Designing a minibinder for N5-carboxyaminoimidazole ribonucleotide mutase

Our target was N5-carboxyaminoimidazole ribonucleotide mutase, with this sequence: MRPSSGSTSRARATVATSPPSEASVSAAEPPLVGILVGSESDRERMQPALDELESHGIAHELEVRSAHRTPDAVAEYCRGARGRGLRVLIAGAGLAAALPGVAAAHTDLPVIGVPLRSSKSVLDGLDALLSIAQMPPGVPVACVGVDNARNAALLAVRILGG

The binder started out as: GDIEEFREFLKEFRKFHKNWFRILADFVSFRGDEYSDEEWKKQVKEFVKDQVRNQYRIVKGKEPDEEMEEELEKFADKVWERIKARQ

Predicted structure:
Amino acid sequence: MRPSSGSTSRARATVATSPPSEASVSAAEPPLVGILVGSESDRERMQPALDELESHGIAHELEVRSAHRTPDAVAEYCRGARGRGLRVLIAGAGLAAALPGVAAAHTDLPVIGVPLRSSKSVLDGLDALLSIAQMPPGVPVACVGVDNARNAALLAVRILGG
Amino acid sequence: GDIEEFREFLKEFRKFHKNWFRILADFVSFRGDEYSDEEWKKQVKEFVKDQVRNQYRIVKGKEPDEEMEEELEKFADKVWERIKARQ
């Protein structure tokens, strides 16, 4: 059979070296997906979303903004997001996860919430899930499974390909 | 005034979340012996109050004042008692 045709897409092997310059500095491409987390400690937990977006060649950024400590900074980021070229926001948050709802209140872009489990809660991520999925009418937020940042990125890819 | 608006907000919040309160009750019951009743009560009430605060801020654009926080405490107590009564 023809084993060679499928390997052409991977013949560059540049995927194996996944250059950080393409993701961080290279293209001056405005990001299409903005990822928000409420604390630096949540950054690593969103890495599967970053990896998935990178694998699809989708320009993205990750920003730390606390809905509790810096609510004005979250609002400002979200209000300007469309004007900066963003098409989708992904917000990861644990506990009574306010960040996705606050983001959705300040933008008309699609917001995908990622509930993050917290060792500080006996509710084991159900708290984050309910906080995101049970937004009141008029404040739409999509919600993926607990700790499933990868699916948030995959949904963002679908929104962008459309 | 403002407190009456907040009480109405709490009524709508309770209606909107009633099925999720049932889910919370079942979750506590299933895992009941992992924590004391006092620990469960504390964390469930904190979650409920934080949900109200977050959604009030989103919907009304302001933080609950001191009188509203007292009312919220009573509301969270009632939610916990209903959760407890289902066990």

Every structure and binding effect here is a model's prediction, presumably a reasonable guess, but never measured.

The first trial changed R to Y at position 31 of the binder, where arginine had hydrogen-bonded to the backbone of target V122. Predicted affinity was lower, and the model could not place the binder reliably. Perhaps this spot, near target D124, suited a flexible, positive side chain better than a ring.

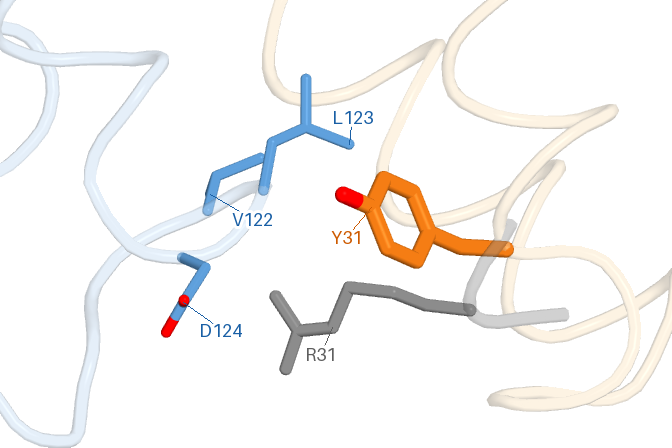
R to Y at position 31 near target V122, L123 and D124, with the old side chain gray, the new one orange and target residues blue. The close-ups each come from a single predicted structure, whose polar contacts are dashed; the text counts only contacts that most of the models share.

Trial 2 combined R to L at position 31 with F to K at position 47, whose ring had rested against target A96, L123 and D127. The pair came out behind in the prediction. Leucine made no lasting contact, while lysine formed a salt bridge with target D127 and a hydrogen bond to the L95 backbone. Those gains apparently could not repay the lost contacts, though either substitution could have been responsible.

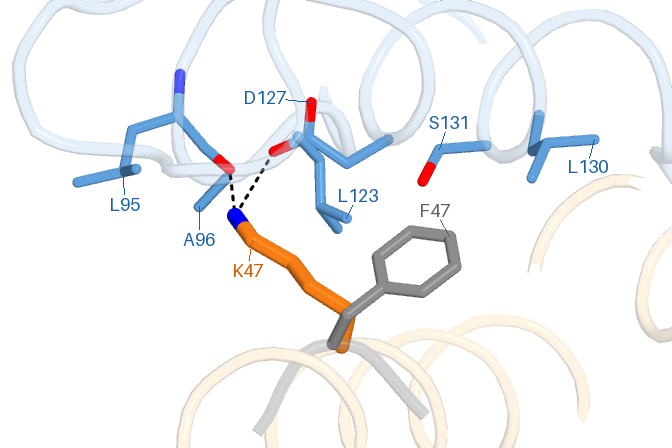
F to K at position 47, with target L95, A96, L123 and D127.

In trial 3 we had F to L at position 27, where phenylalanine had touched target L123 and L126. This was predicted to destabilize the complex. Leucine reached only L126, suggesting that the larger ring was needed to span both hydrophobic side chains.

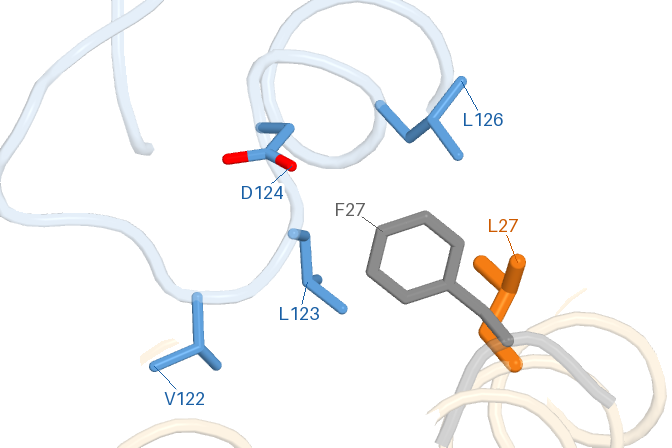
F to L at position 27, beside target L123 and L126.

Trial 4 changed Q to S at position 51, replacing a hydrogen-bond partner of target S131. Predicted affinity hardly moved, and the parent sequence stayed. Serine only grazed target A96 and S131. Elsewhere, binder H17 gained a hydrogen bond and R31 lost one. The bond to S131 appeared dispensable.

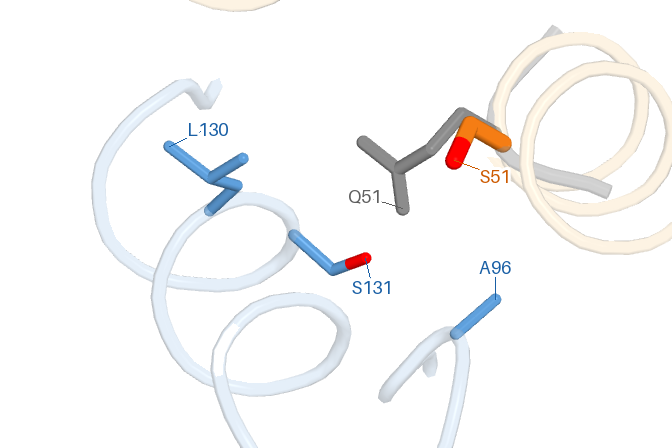
Q to S at position 51, near target A96, L130 and S131.

Next came F to H at position 16, where the ring had lain against target M135, P136 and P137. Predicted affinity was far lower, with no dependable binding arrangement. Methionine and proline offer a greasy surface, probably a poor match for polar histidine.

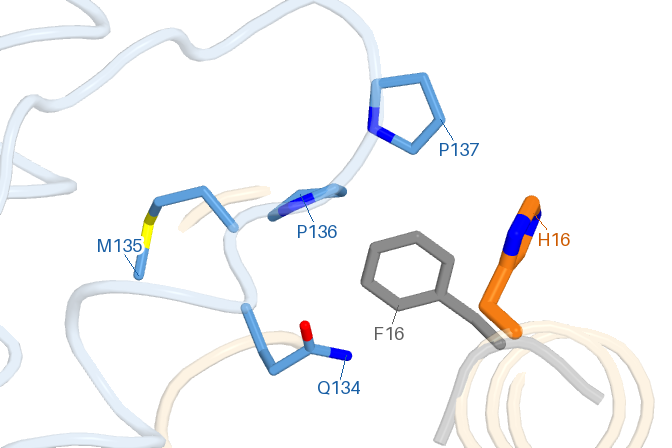
F to H at position 16, facing target Q134 through P137.

Trial 6 made the substitution D to N at position 50, which had contacted target A96. It came out behind in the prediction, and the binder's placement became uncertain. Asparagine keeps roughly the shape but drops the charge, so charge may have mattered, although a contact with alanine does not explain why.

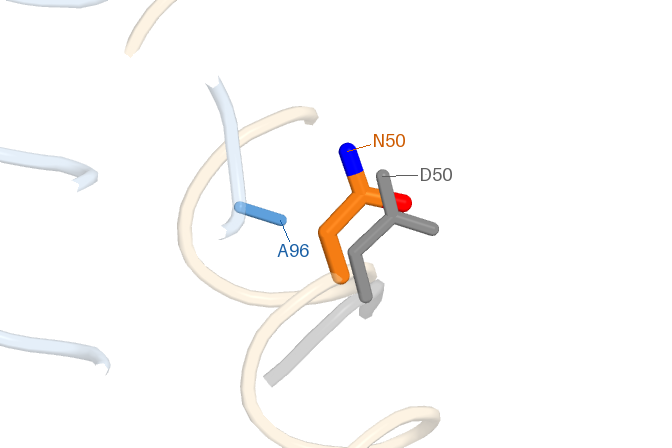
D to N at position 50, next to target A96.

Trial 7 changed W to L at position 20, where tryptophan had covered target L130 and Q134. Predicted affinity was lower. Leucine kept only L130, and despite new hydrogen bonds elsewhere, binder R31, Y35 and W40 all let go of target V122. Its branched shape may have shifted how the helices sat.

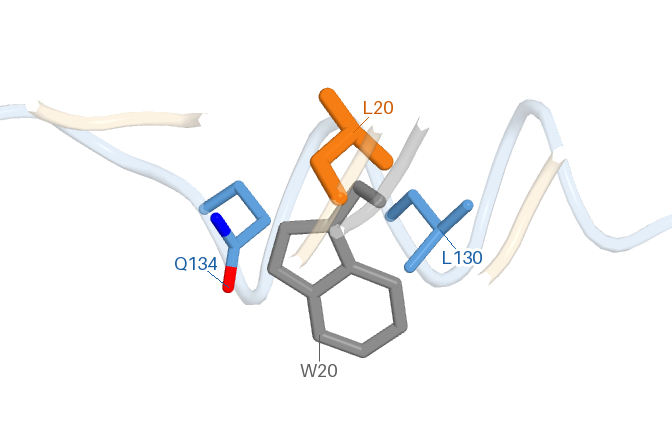
W to L at position 20, with target L130 and Q134.

Trial 8 paired E to R at position 39 with D to G at position 50. The glutamate had just brushed target V122, and the aspartate had touched target A96. This design fell far behind in the prediction and yielded no trustworthy pose. Glycine may have loosened the helix, or losing negative charge may have hurt; we cannot separate the two.

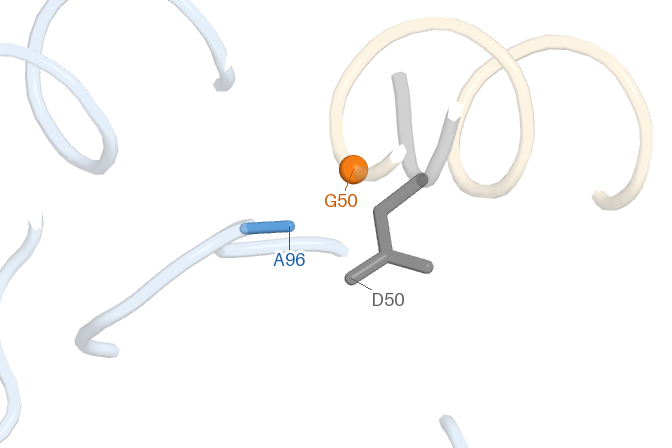
D to G at position 50, beside target A96.

Trial 9 changed F to H at position 9, a residue with no consistent target contact. It came out ahead in the prediction and became the parent sequence. Histidine made no consistent contact either, so the interface did not explain the gain.

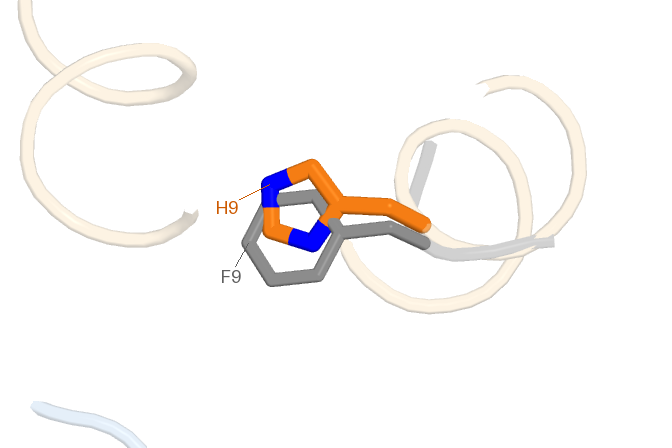
F to H at position 9, with no target residue close enough to draw.

On that parent sequence, trial 10 combined W to M at position 20 with Q to G at position 43. Tryptophan had touched target L130 and Q134; glutamine had leaned on target S121 and V122 and hydrogen-bonded to the backbone of K120 and V122. Predicted affinity was far higher, and both substitutions were carried forward. Methionine retained L130, glycine only skimmed target V122 and L123, and binder R31 lost its bond to V122. Less bulk may have let the binder settle more comfortably, but neither substitution could be credited alone.

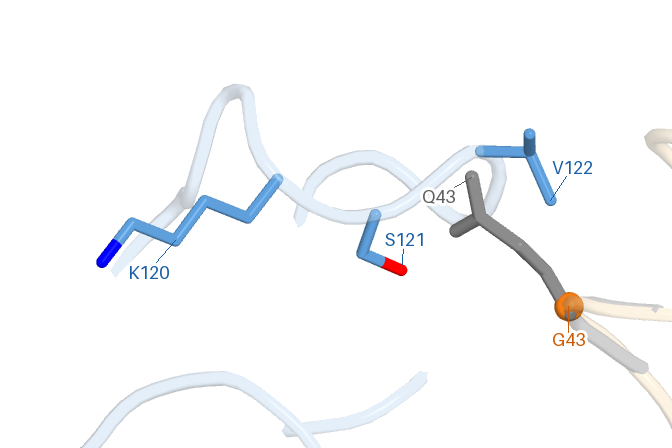
Q to G at position 43, near target K120, S121 and V122.

Trial 11 changed M to W at position 20 and G to Y at position 43, replacing the methionine against target L130 and the glycine beside target V122 and L123. This was predicted to destabilize the complex greatly. Tryptophan regained target Q134 and tyrosine met target S121 and V122, but binder H17 and N54 lost their hydrogen bonds to the target. Together, the large rings may have pushed the binder out of position.

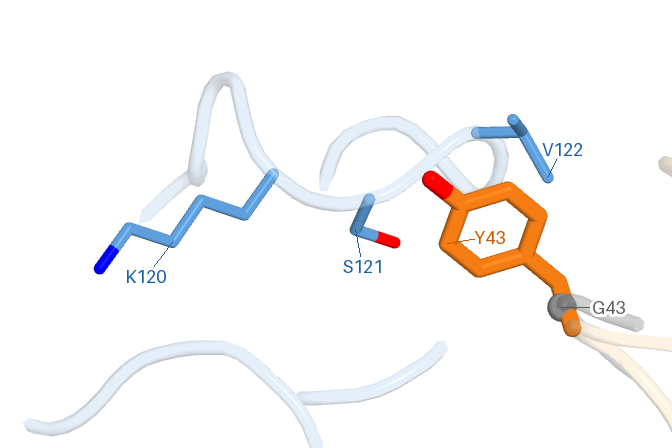
G to Y at position 43, alongside target K120, S121 and V122.

Trial 12 brought F to M at position 16 and Q to L at position 51. The phenylalanine had spanned target Q134 through P137, and the glutamine had bonded to target S131. The prediction was about level, so neither was kept. Methionine touched only P136, and leucine rested on S131. Position 16 perhaps needed hydrophobic character more than a ring, although opposing effects could have cancelled.

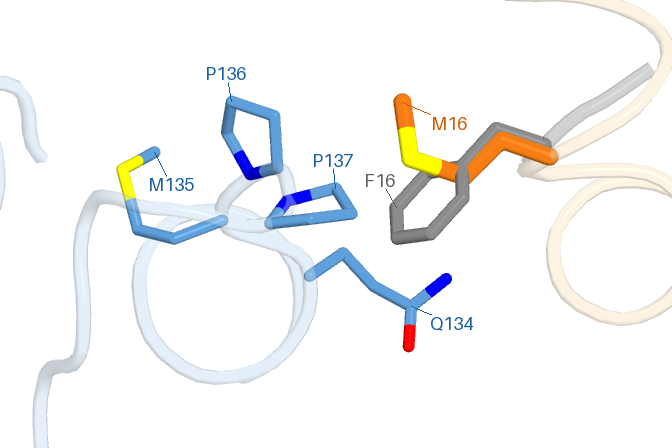
F to M at position 16, with target Q134 through P137.

In trial 13 the substitution was V to A at position 52, which had no persistent target contact. Predicted affinity was much lower. Alanine had no such contact either, yet binder R31 lost its packing against target D124, and binder N54 lost target A96 and A98. The valine plausibly supported the binder's own fold, holding those residues in place.

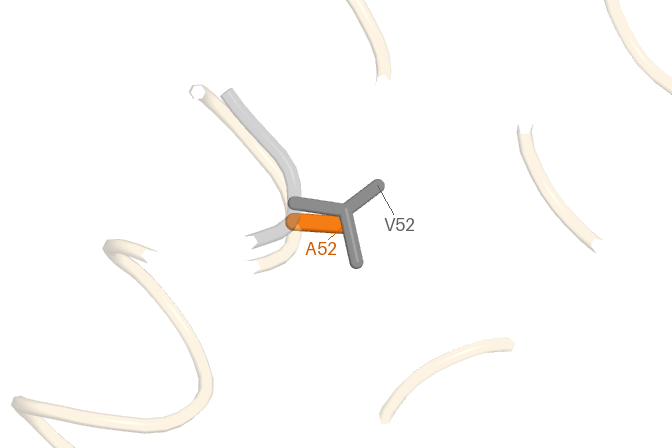
V to A at position 52, with no target residue near enough to show.

Trial 14 changed V to L at position 59, which had sat against target P136. Predicted affinity was essentially unchanged, and valine stayed. Leucine met the same proline, so its extra carbon seemed to add little.

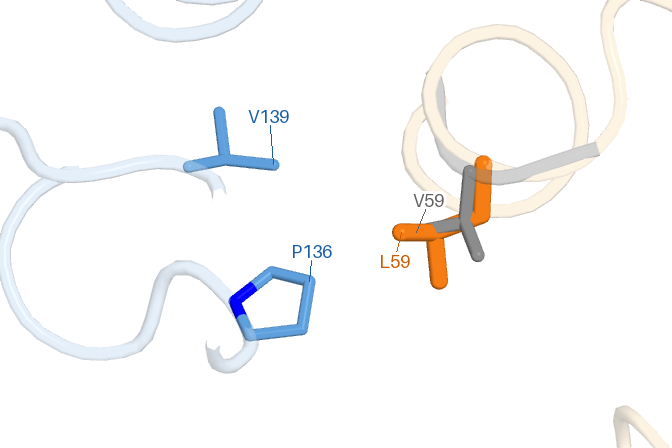
V to L at position 59, near target P136 and V139.

Trial 15 joined R to L at position 31 with I to F at position 58. In this parent sequence, arginine had formed a salt bridge with target D124, and isoleucine had nestled against target G101, V102 and V139. The pair came out far behind in the prediction. Neither new residue held a contact, and binder V59 lost target P136. The missing charge, an oversized ring, or both could have been to blame.

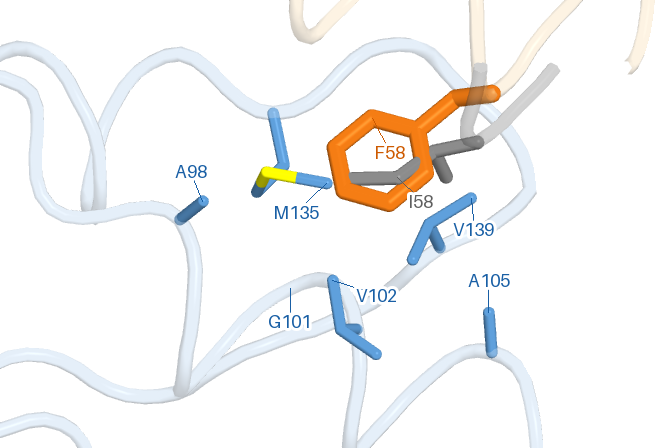
I to F at position 58, with target G101, V102 and V139 among the surrounding residues.

The best design was therefore that of trial 10, far ahead of the start in the prediction. It carried F to H at position 9, W to M at position 20 and Q to G at position 43: GDIEEFREHLKEFRKFHKNMFRILADFVSFRGDEYSDEEWKKGVKEFVKDQVRNQYRIVKGKEPDEEMEEELEKFADKVWERIKARQ

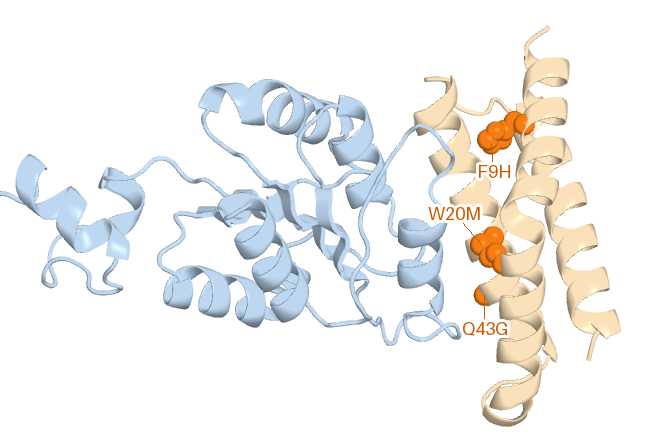
The final complex, with the target pale blue, the binder pale orange and side chains that differ from the start as orange spheres.

So what did this target want? The predictions favored hydrophobic cover: binder F16 on target M135, P136 and P137; binder M20, I23, L24, F27 and F47 across target L123, L126 and L130; binder Y35 and W40 on target V122; and binder I58 against target G101, V102 and V139. Around these, binder H17 and Q55 hydrogen-bonded to target Q134, binder N54 to target A96, and positively charged binder R31 paired with target D124.

Within the binder, they also favored flexible M20 together with tiny G43, an acidic D50, and H9 and V52 away from the contacts, while positions 51 and 59 tolerated what was tried. They argued against a polar ring at 16, leucine at 20 or 27, replacing R31, and large rings at both 20 and 43. Lysine at 47 and phenylalanine at 58 were suspect too, though each was tried only alongside another substitution.